# Antibody mutations against general stress protein CsbD

The target was general stress protein CsbD from Hyphomicrobiaceae, possibly a single domain of it.

Target sequence: MTDNAQAQKNTQTNTASPSGMRGEIEQKWGKFSHQEIRALKDNADLVSQVQSKYSLDHEEAKREVDAFANGRQL

Starting Fv, with heavy (HC) and light (LC) chains each numbered sequentially: VH: EVQLQQSGPELVKPGASVKVSCKASGYTFTNYAIYWVKQNHGESLEWIAYILPYYDKTFYNQKFQGKATVTLDKSSSTAFMHLNSLTSEDSAVYYCARAHRGLDFWGQGTLVTVSA VL: QAVVTQESALTTSPGETVTLTCRSSTGVDASRKTVNWVQEKPDHLFSGLIGVDNYRAPGVPARFSGSLTGDKAVLTITGAQTEDEAIYFCALQHNHVVVFGGGTKLTVL

All structures were modeled and all binding effects predicted, not measured.

## Step 1: HC Y55I and LC Q93K

The predicted outcome of HC Y55I/LC Q93K was a large loss of binding. In CDR-H2, HC Tyr55 had lain against target Ala44, Val47, Ser48 and His58, hydrogen-bonding to the histidine. Isoleucine lacks both ring and hydroxyl, a plausible cause. LC Gln93 had only grazed target Ser52, but the variant could not be placed reliably, leaving the blame uncertain.

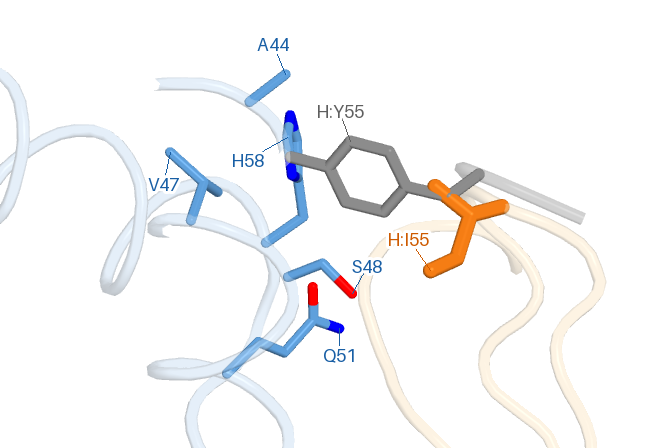
HC Y55I beside target Ala44, Val47, Ser48 and His58, with the old side chain gray, the new one orange and target residues blue. Here and below, any dashes link polar atoms that lie close in one sampled model; the text follows the consensus of the predictions, so the two can differ.

## Step 2: HC L52I and LC R32L

For HC L52I/LC R32L, the binding prediction was much weaker than for the incumbent, still the starting design. HC Leu52 had rested on target Ser48, Gln51 and Ser52, and LC Arg32 had hydrogen-bonded to the backbone of target Phe32. Altered branching or a lost donor might have mattered, but no dependable complex emerged to show which.

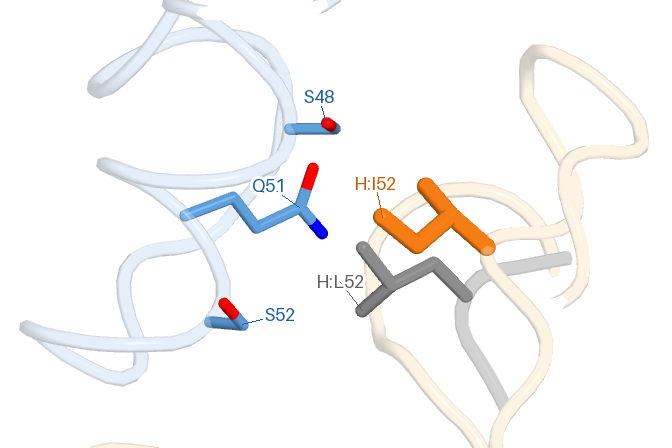
HC L52I beside target Ser48, Gln51 and Ser52.

## Step 3: LC K33M and LC H96N

With LC K33M/H96N, the antibody was predicted to bind more tightly than the incumbent. LC Met33 kept the backbone hydrogen bond to target Lys31, while LC Asn96 bonded to target Gln49 and gave up Ser52. That serine gained hydrogen bonds from HC Tyr50 and LC Gln93, and LC Thr34 shifted from target Lys31 to the Lys53 backbone. This richer polar network may explain the gain. Both mutations were carried forward.

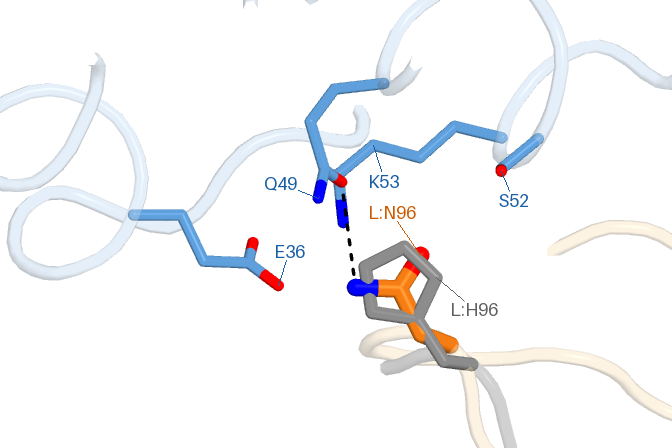
LC H96N beside target Glu36, Gln49, Ser52 and Lys53.

## Step 4: HC R101T and LC S31D

When the binder took on HC R101T/LC S31D, its predicted engagement was severely impaired. In CDR-H3, HC Arg101 had formed a salt bridge with target Glu60 and backbone bonds with Ser55. LC Ser31 had paired its backbone with that of target Lys31. Short, neutral threonine cannot make a salt bridge, a likely cost, though no trustworthy pose was available to confirm it.

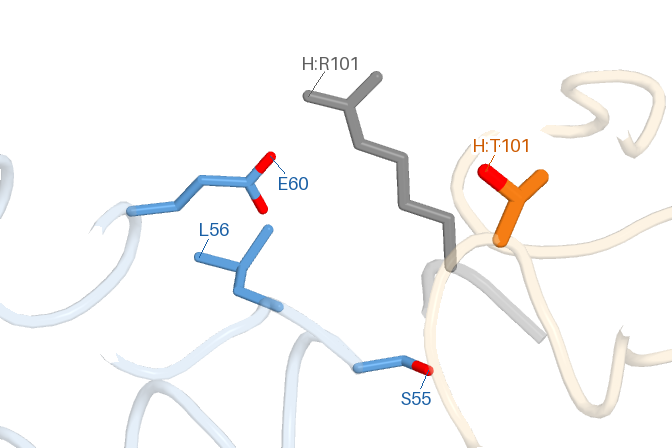
HC R101T, laid onto the earlier design's pose, beside target Ser55, Leu56 and Glu60.

## Step 5: HC N31Y and HC K57T

HC N31Y/K57T was expected to lower affinity sharply. Tyrosine kept the backbone bonds of HC Asn31 but lost its side-chain bonds to target Asp57 and the His58 and Glu59 backbone. HC Thr57 still bonded to target Ser48 but gave up the salt bridge to Asp45. HC Tyr55 also lost its bond to target His58, so several polar losses probably added up.

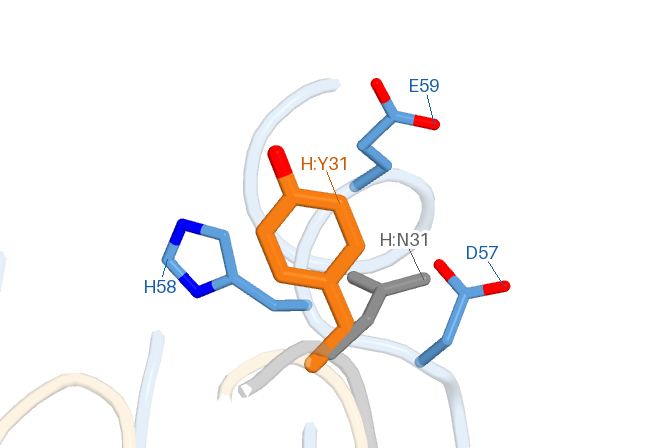
HC N31Y beside target Asp57, His58 and Glu59.

## Step 6: HC Y55D and LC N95D

Adding HC Y55D/LC N95D made predicted binding weaker. HC Asp55 offered a hydrogen bond to target Ser48 in place of the tyrosine's broad contact with Val47, Ser48 and His58. In CDR-L3, LC Asp95 put a negative charge near target Glu36, which asparagine had merely brushed. Lost packing and repulsion were both plausible causes.

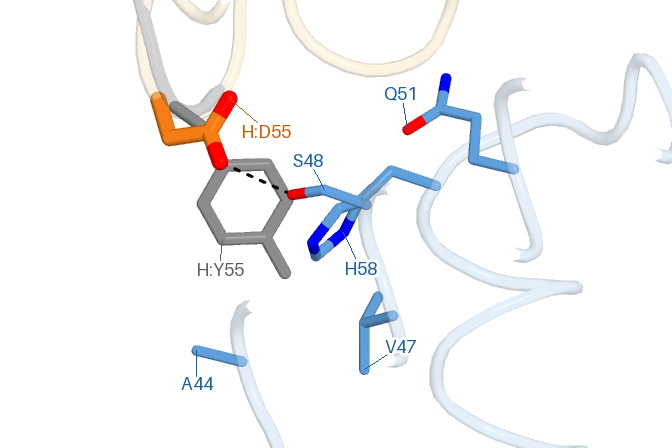
HC Y55D beside target Val47, Ser48 and His58.

## Step 7: HC N31M and LC A30S

The computed result of HC N31M/LC A30S was a loss of binding. LC Ser30 retained alanine's backbone bond to target Lys31. HC Met31, like tyrosine before it, lay against target His58 and Glu59 without asparagine's side-chain hydrogen bonds, suggesting that a small amide suited this polar spot better than bulk.

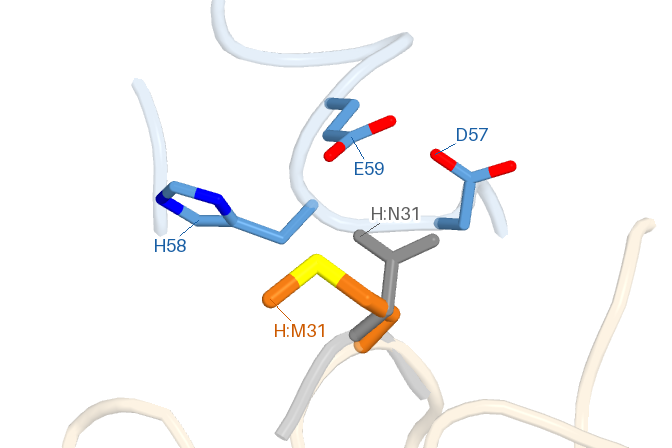
HC N31M beside target Asp57, His58 and Glu59.

## Step 8: LC V52Q and LC N95G

For LC V52Q/N95G, predicted binding was essentially unchanged. Both positions stayed peripheral, LC 52 in CDR-L2 skimming target Tyr54 and LC 95 skimming target Glu36 and Lys53. There was apparently little to lose or gain, and the incumbent stood.

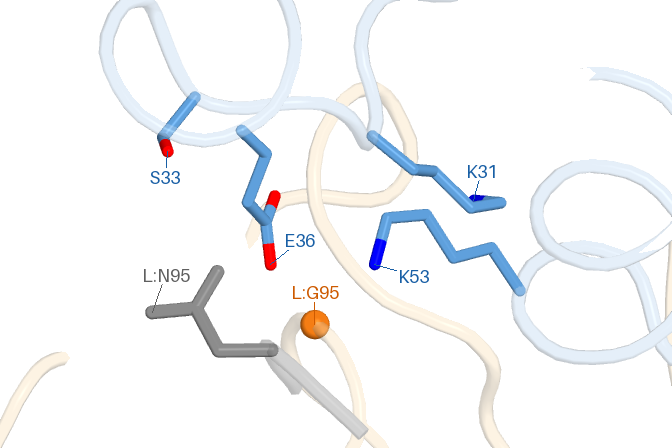
LC N95G beside target Ser33, Glu36 and Lys53.

## Step 9: HC H100N and LC N96D

HC H100N/LC N96D gave a looser predicted binder than the incumbent. HC 100 made only marginal contact before and after. LC Asp96 lost the hydrogen bond to target Gln49 and sat near Glu36, while HC Tyr50 lost its bond to target Ser52. Replacing a neutral amide with an acid beside another acid probably unsettled this network.

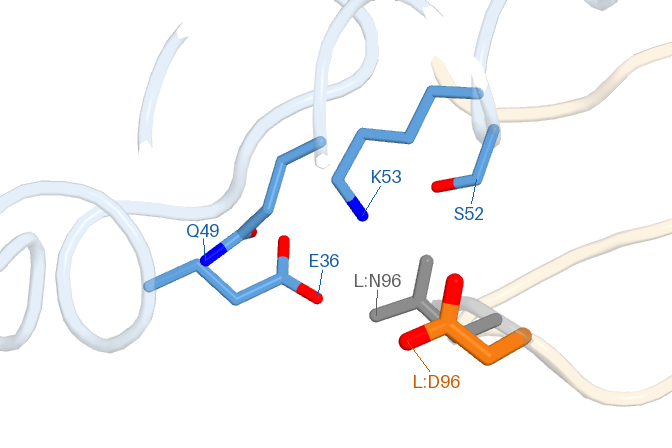
LC N96D beside target Glu36, Gln49, Ser52 and Lys53.

## Step 10: HC H100Y and LC V52S

Once the binder carried HC H100Y/LC V52S, its modeled engagement was enhanced. Where histidine had hardly reached the target, HC Tyr100 packed against target Leu56, Asp57 and Glu60 and hydrogen-bonded to Glu60. LC Ser52 remained marginal. The longer, hydroxyl-tipped aromatic was the likelier contributor, though it was not tested alone. Both mutations joined the incumbent.

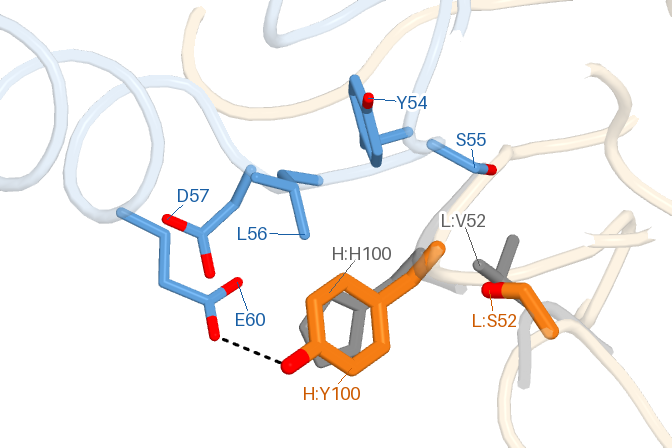
HC H100Y and LC V52S with target Tyr54, Ser55, Leu56, Asp57 and Glu60.

## Step 11: HC L52T and LC S31R

HC L52T/LC S31R was expected to reduce affinity. HC Thr52 gained a hydrogen bond to target Ser48 but lost leucine's contact with Gln51, and nearby HC Lys57 lost its bonds to target Asp45 and Ser48. LC 31 stayed at the fringe, by target Gly30 and Lys31. The disturbance of CDR-H2 seemed the better explanation.

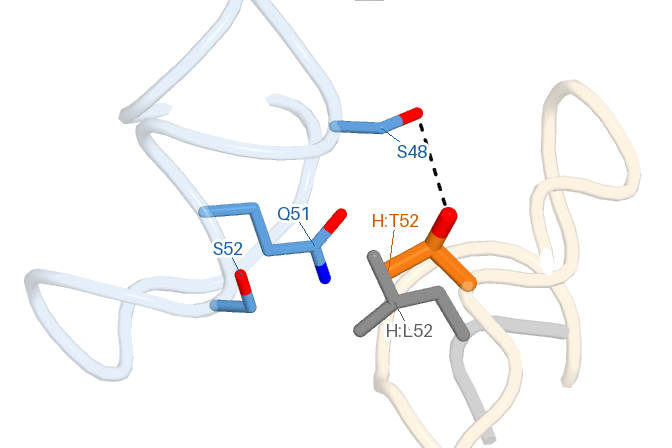
HC L52T beside target Ser48, Gln51 and Ser52.

## Step 12: HC Y32I and LC M33W

Introducing HC Y32I/LC M33W made no real difference to predicted binding. HC Ile32 packed against target Asp57 as tyrosine had, and LC Trp33 kept the backbone bond to target Lys31. Neither contact seemed to need a particular side chain. HC Asn31 lost some contacts while LC Arg32 regained one, and the incumbent was retained.

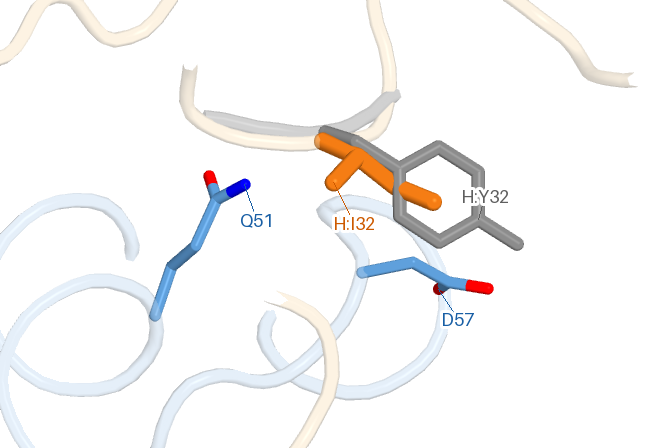
HC Y32I beside target Gln51 and Asp57.

## Step 13: LC S31K and LC T34L

The predicted effect of LC S31K/T34L, both in CDR-L1, was a gain in binding. LC Lys31 remained as peripheral as serine. At LC 34, threonine's hydrogen bond to the target Lys53 backbone gave way to leucine packing against target Tyr54 and Ser55. Nonpolar contact with that tyrosine may have outweighed the lost bond and some lost HC Asn31 contacts. The pair was carried forward.

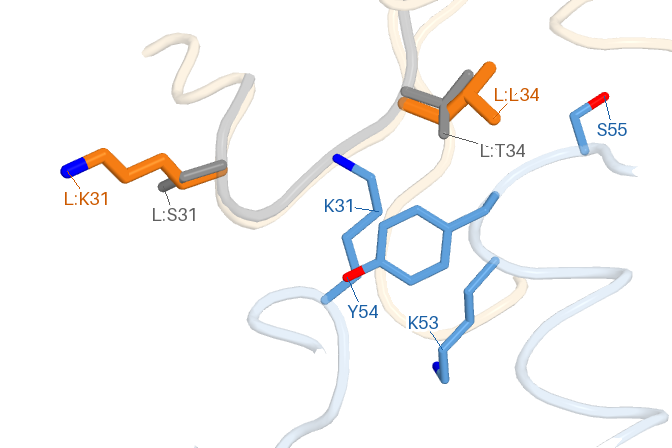
LC T34L and S31K with target Lys31, Lys53, Tyr54 and Ser55.

## Step 14: HC L52T and LC M33E

For HC L52T/LC M33E, the prediction was weaker binding. LC Glu33 preserved the backbone bond to target Lys31. HC Thr52 again bonded to target Ser48 at the expense of leucine's packing, HC Lys57 again lost target Asp45, and HC Tyr55 lost its bond to target His58. The repetition suggested that leucine helped position its CDR-H2 neighbors.

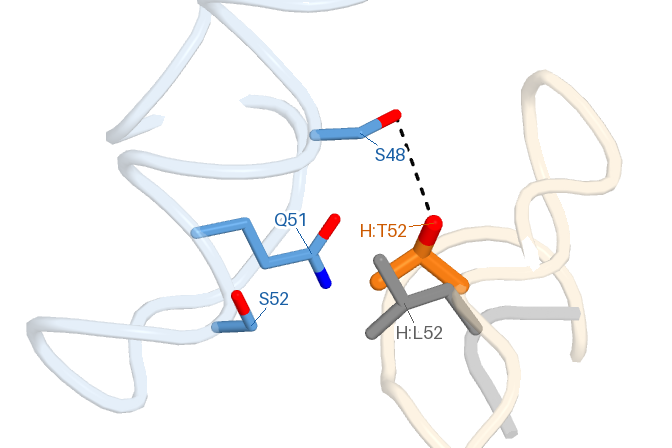
HC L52T beside target Ser48, Gln51 and Ser52.

## Step 15: HC Y35L and HC Y55T

With HC Y35L/Y55T, the antibody was predicted to bind far more loosely. HC Thr55 only grazed target Ser48, abandoning Val47 and His58. HC Leu35 lost tyrosine's faint contact with target Ser52, and some neighboring contacts rearranged. Like isoleucine and aspartate, threonine probably could not span the two target helices as HC Tyr55 did.

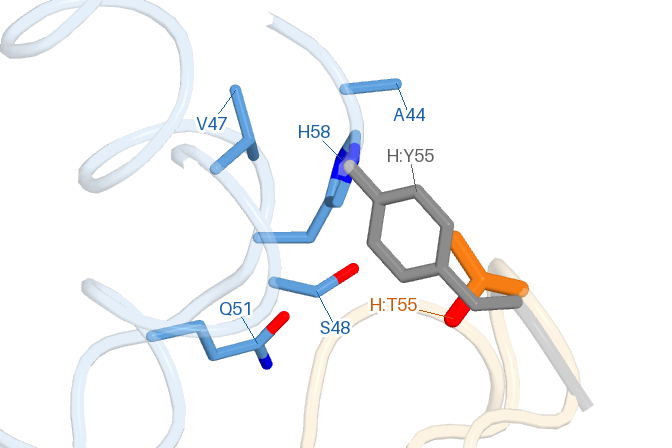
HC Y55T beside target Val47, Ser48 and His58.

## Step 16: LC M33L and LC L34T

When the binder received LC M33L/L34T, its predicted engagement was impaired. LC Leu33 kept the backbone bond to target Lys31. LC Thr34 recovered its bond to the target Lys53 backbone but surrendered the packing against Tyr54 and Ser55. This reversal supported leucine at LC 34, without fully isolating its effect.

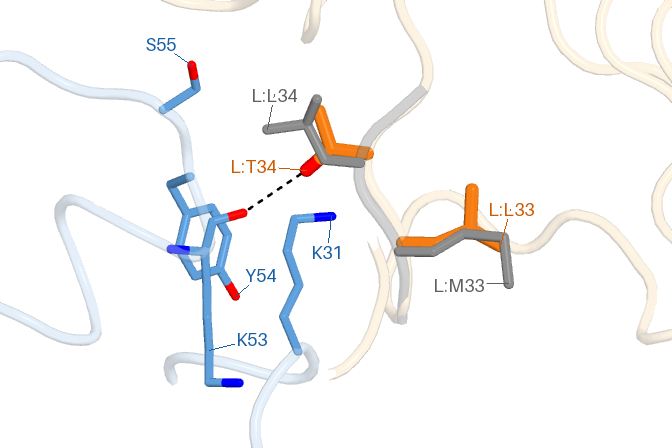
LC L34T and M33L with target Lys31, Lys53, Tyr54 and Ser55.

## Step 17: LC K31T and LC N95D

LC K31T/N95D was expected to leave affinity about intact. LC 31 stayed marginal, and LC Asp95 again approached target Glu36, while LC Asn96 gained a bond to target Ser52. The like charge was evidently tolerable here, hinting that HC Y55D had been the larger problem in step 6. The incumbent stood.

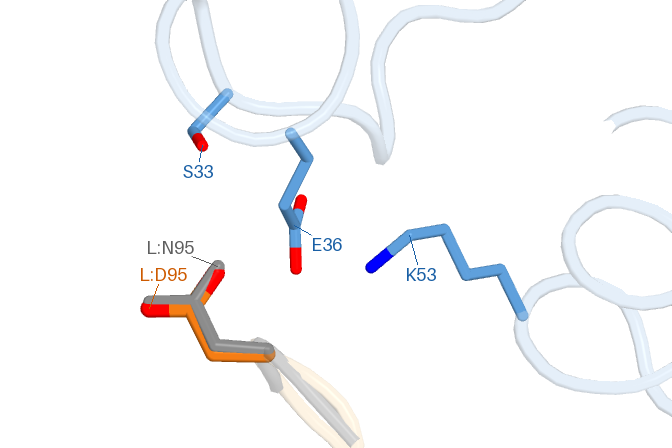
LC N95D beside target Ser33, Glu36 and Lys53.

## What the predictions favor

The best design came from step 13 and combined HC H100Y with LC S31K/K33M/T34L/V52S/H96N. It had a confidently modeled interface and far better predicted binding than the start.

Final sequence: VH: EVQLQQSGPELVKPGASVKVSCKASGYTFTNYAIYWVKQNHGESLEWIAYILPYYDKTFYNQKFQGKATVTLDKSSSTAFMHLNSLTSEDSAVYYCARAYRGLDFWGQGTLVTVSA VL: QAVVTQESALTTSPGETVTLTCRSSTGVDAKRMLVNWVQEKPDHLFSGLIGSDNYRAPGVPARFSGSLTGDKAVLTITGAQTEDEAIYFCALQHNNVVVFGGGTKLTVL

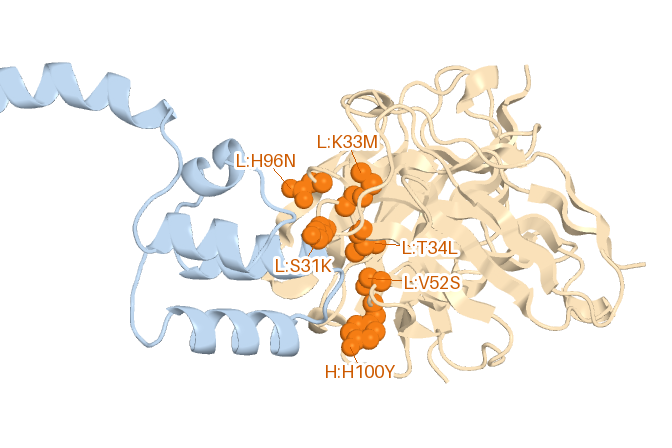
The final complex, with the target pale blue, the binder pale orange and side chains that differ from the start as orange spheres.

Because mutations came in pairs, preferences at single positions remained inferences. Along the target surface from Asp45 to His58, the predictions favored an intact CDR-H2: hydrophobic HC Leu52, aromatic HC Tyr55 and positive HC Lys57. Around acidic target Asp57, Glu59 and Glu60, they favored a small amide at HC 31, tyrosine at HC 100 and arginine at HC 101, with the CDR-H3 backbone bonded to target Ser55.

In the light chain, they favored leucine at LC 34 against target Tyr54 and a neutral amide at LC 96 for target Gln49 and Lys53. LC 33 bonded through its backbone, while peripheral LC 31, 52 and 95 appeared more permissive.

The changes to avoid were smaller side chains at HC 55, replacing HC Leu52, bulk at HC 31, removing the charges at HC 57 or 101, and an acid at LC 96 near target Glu36.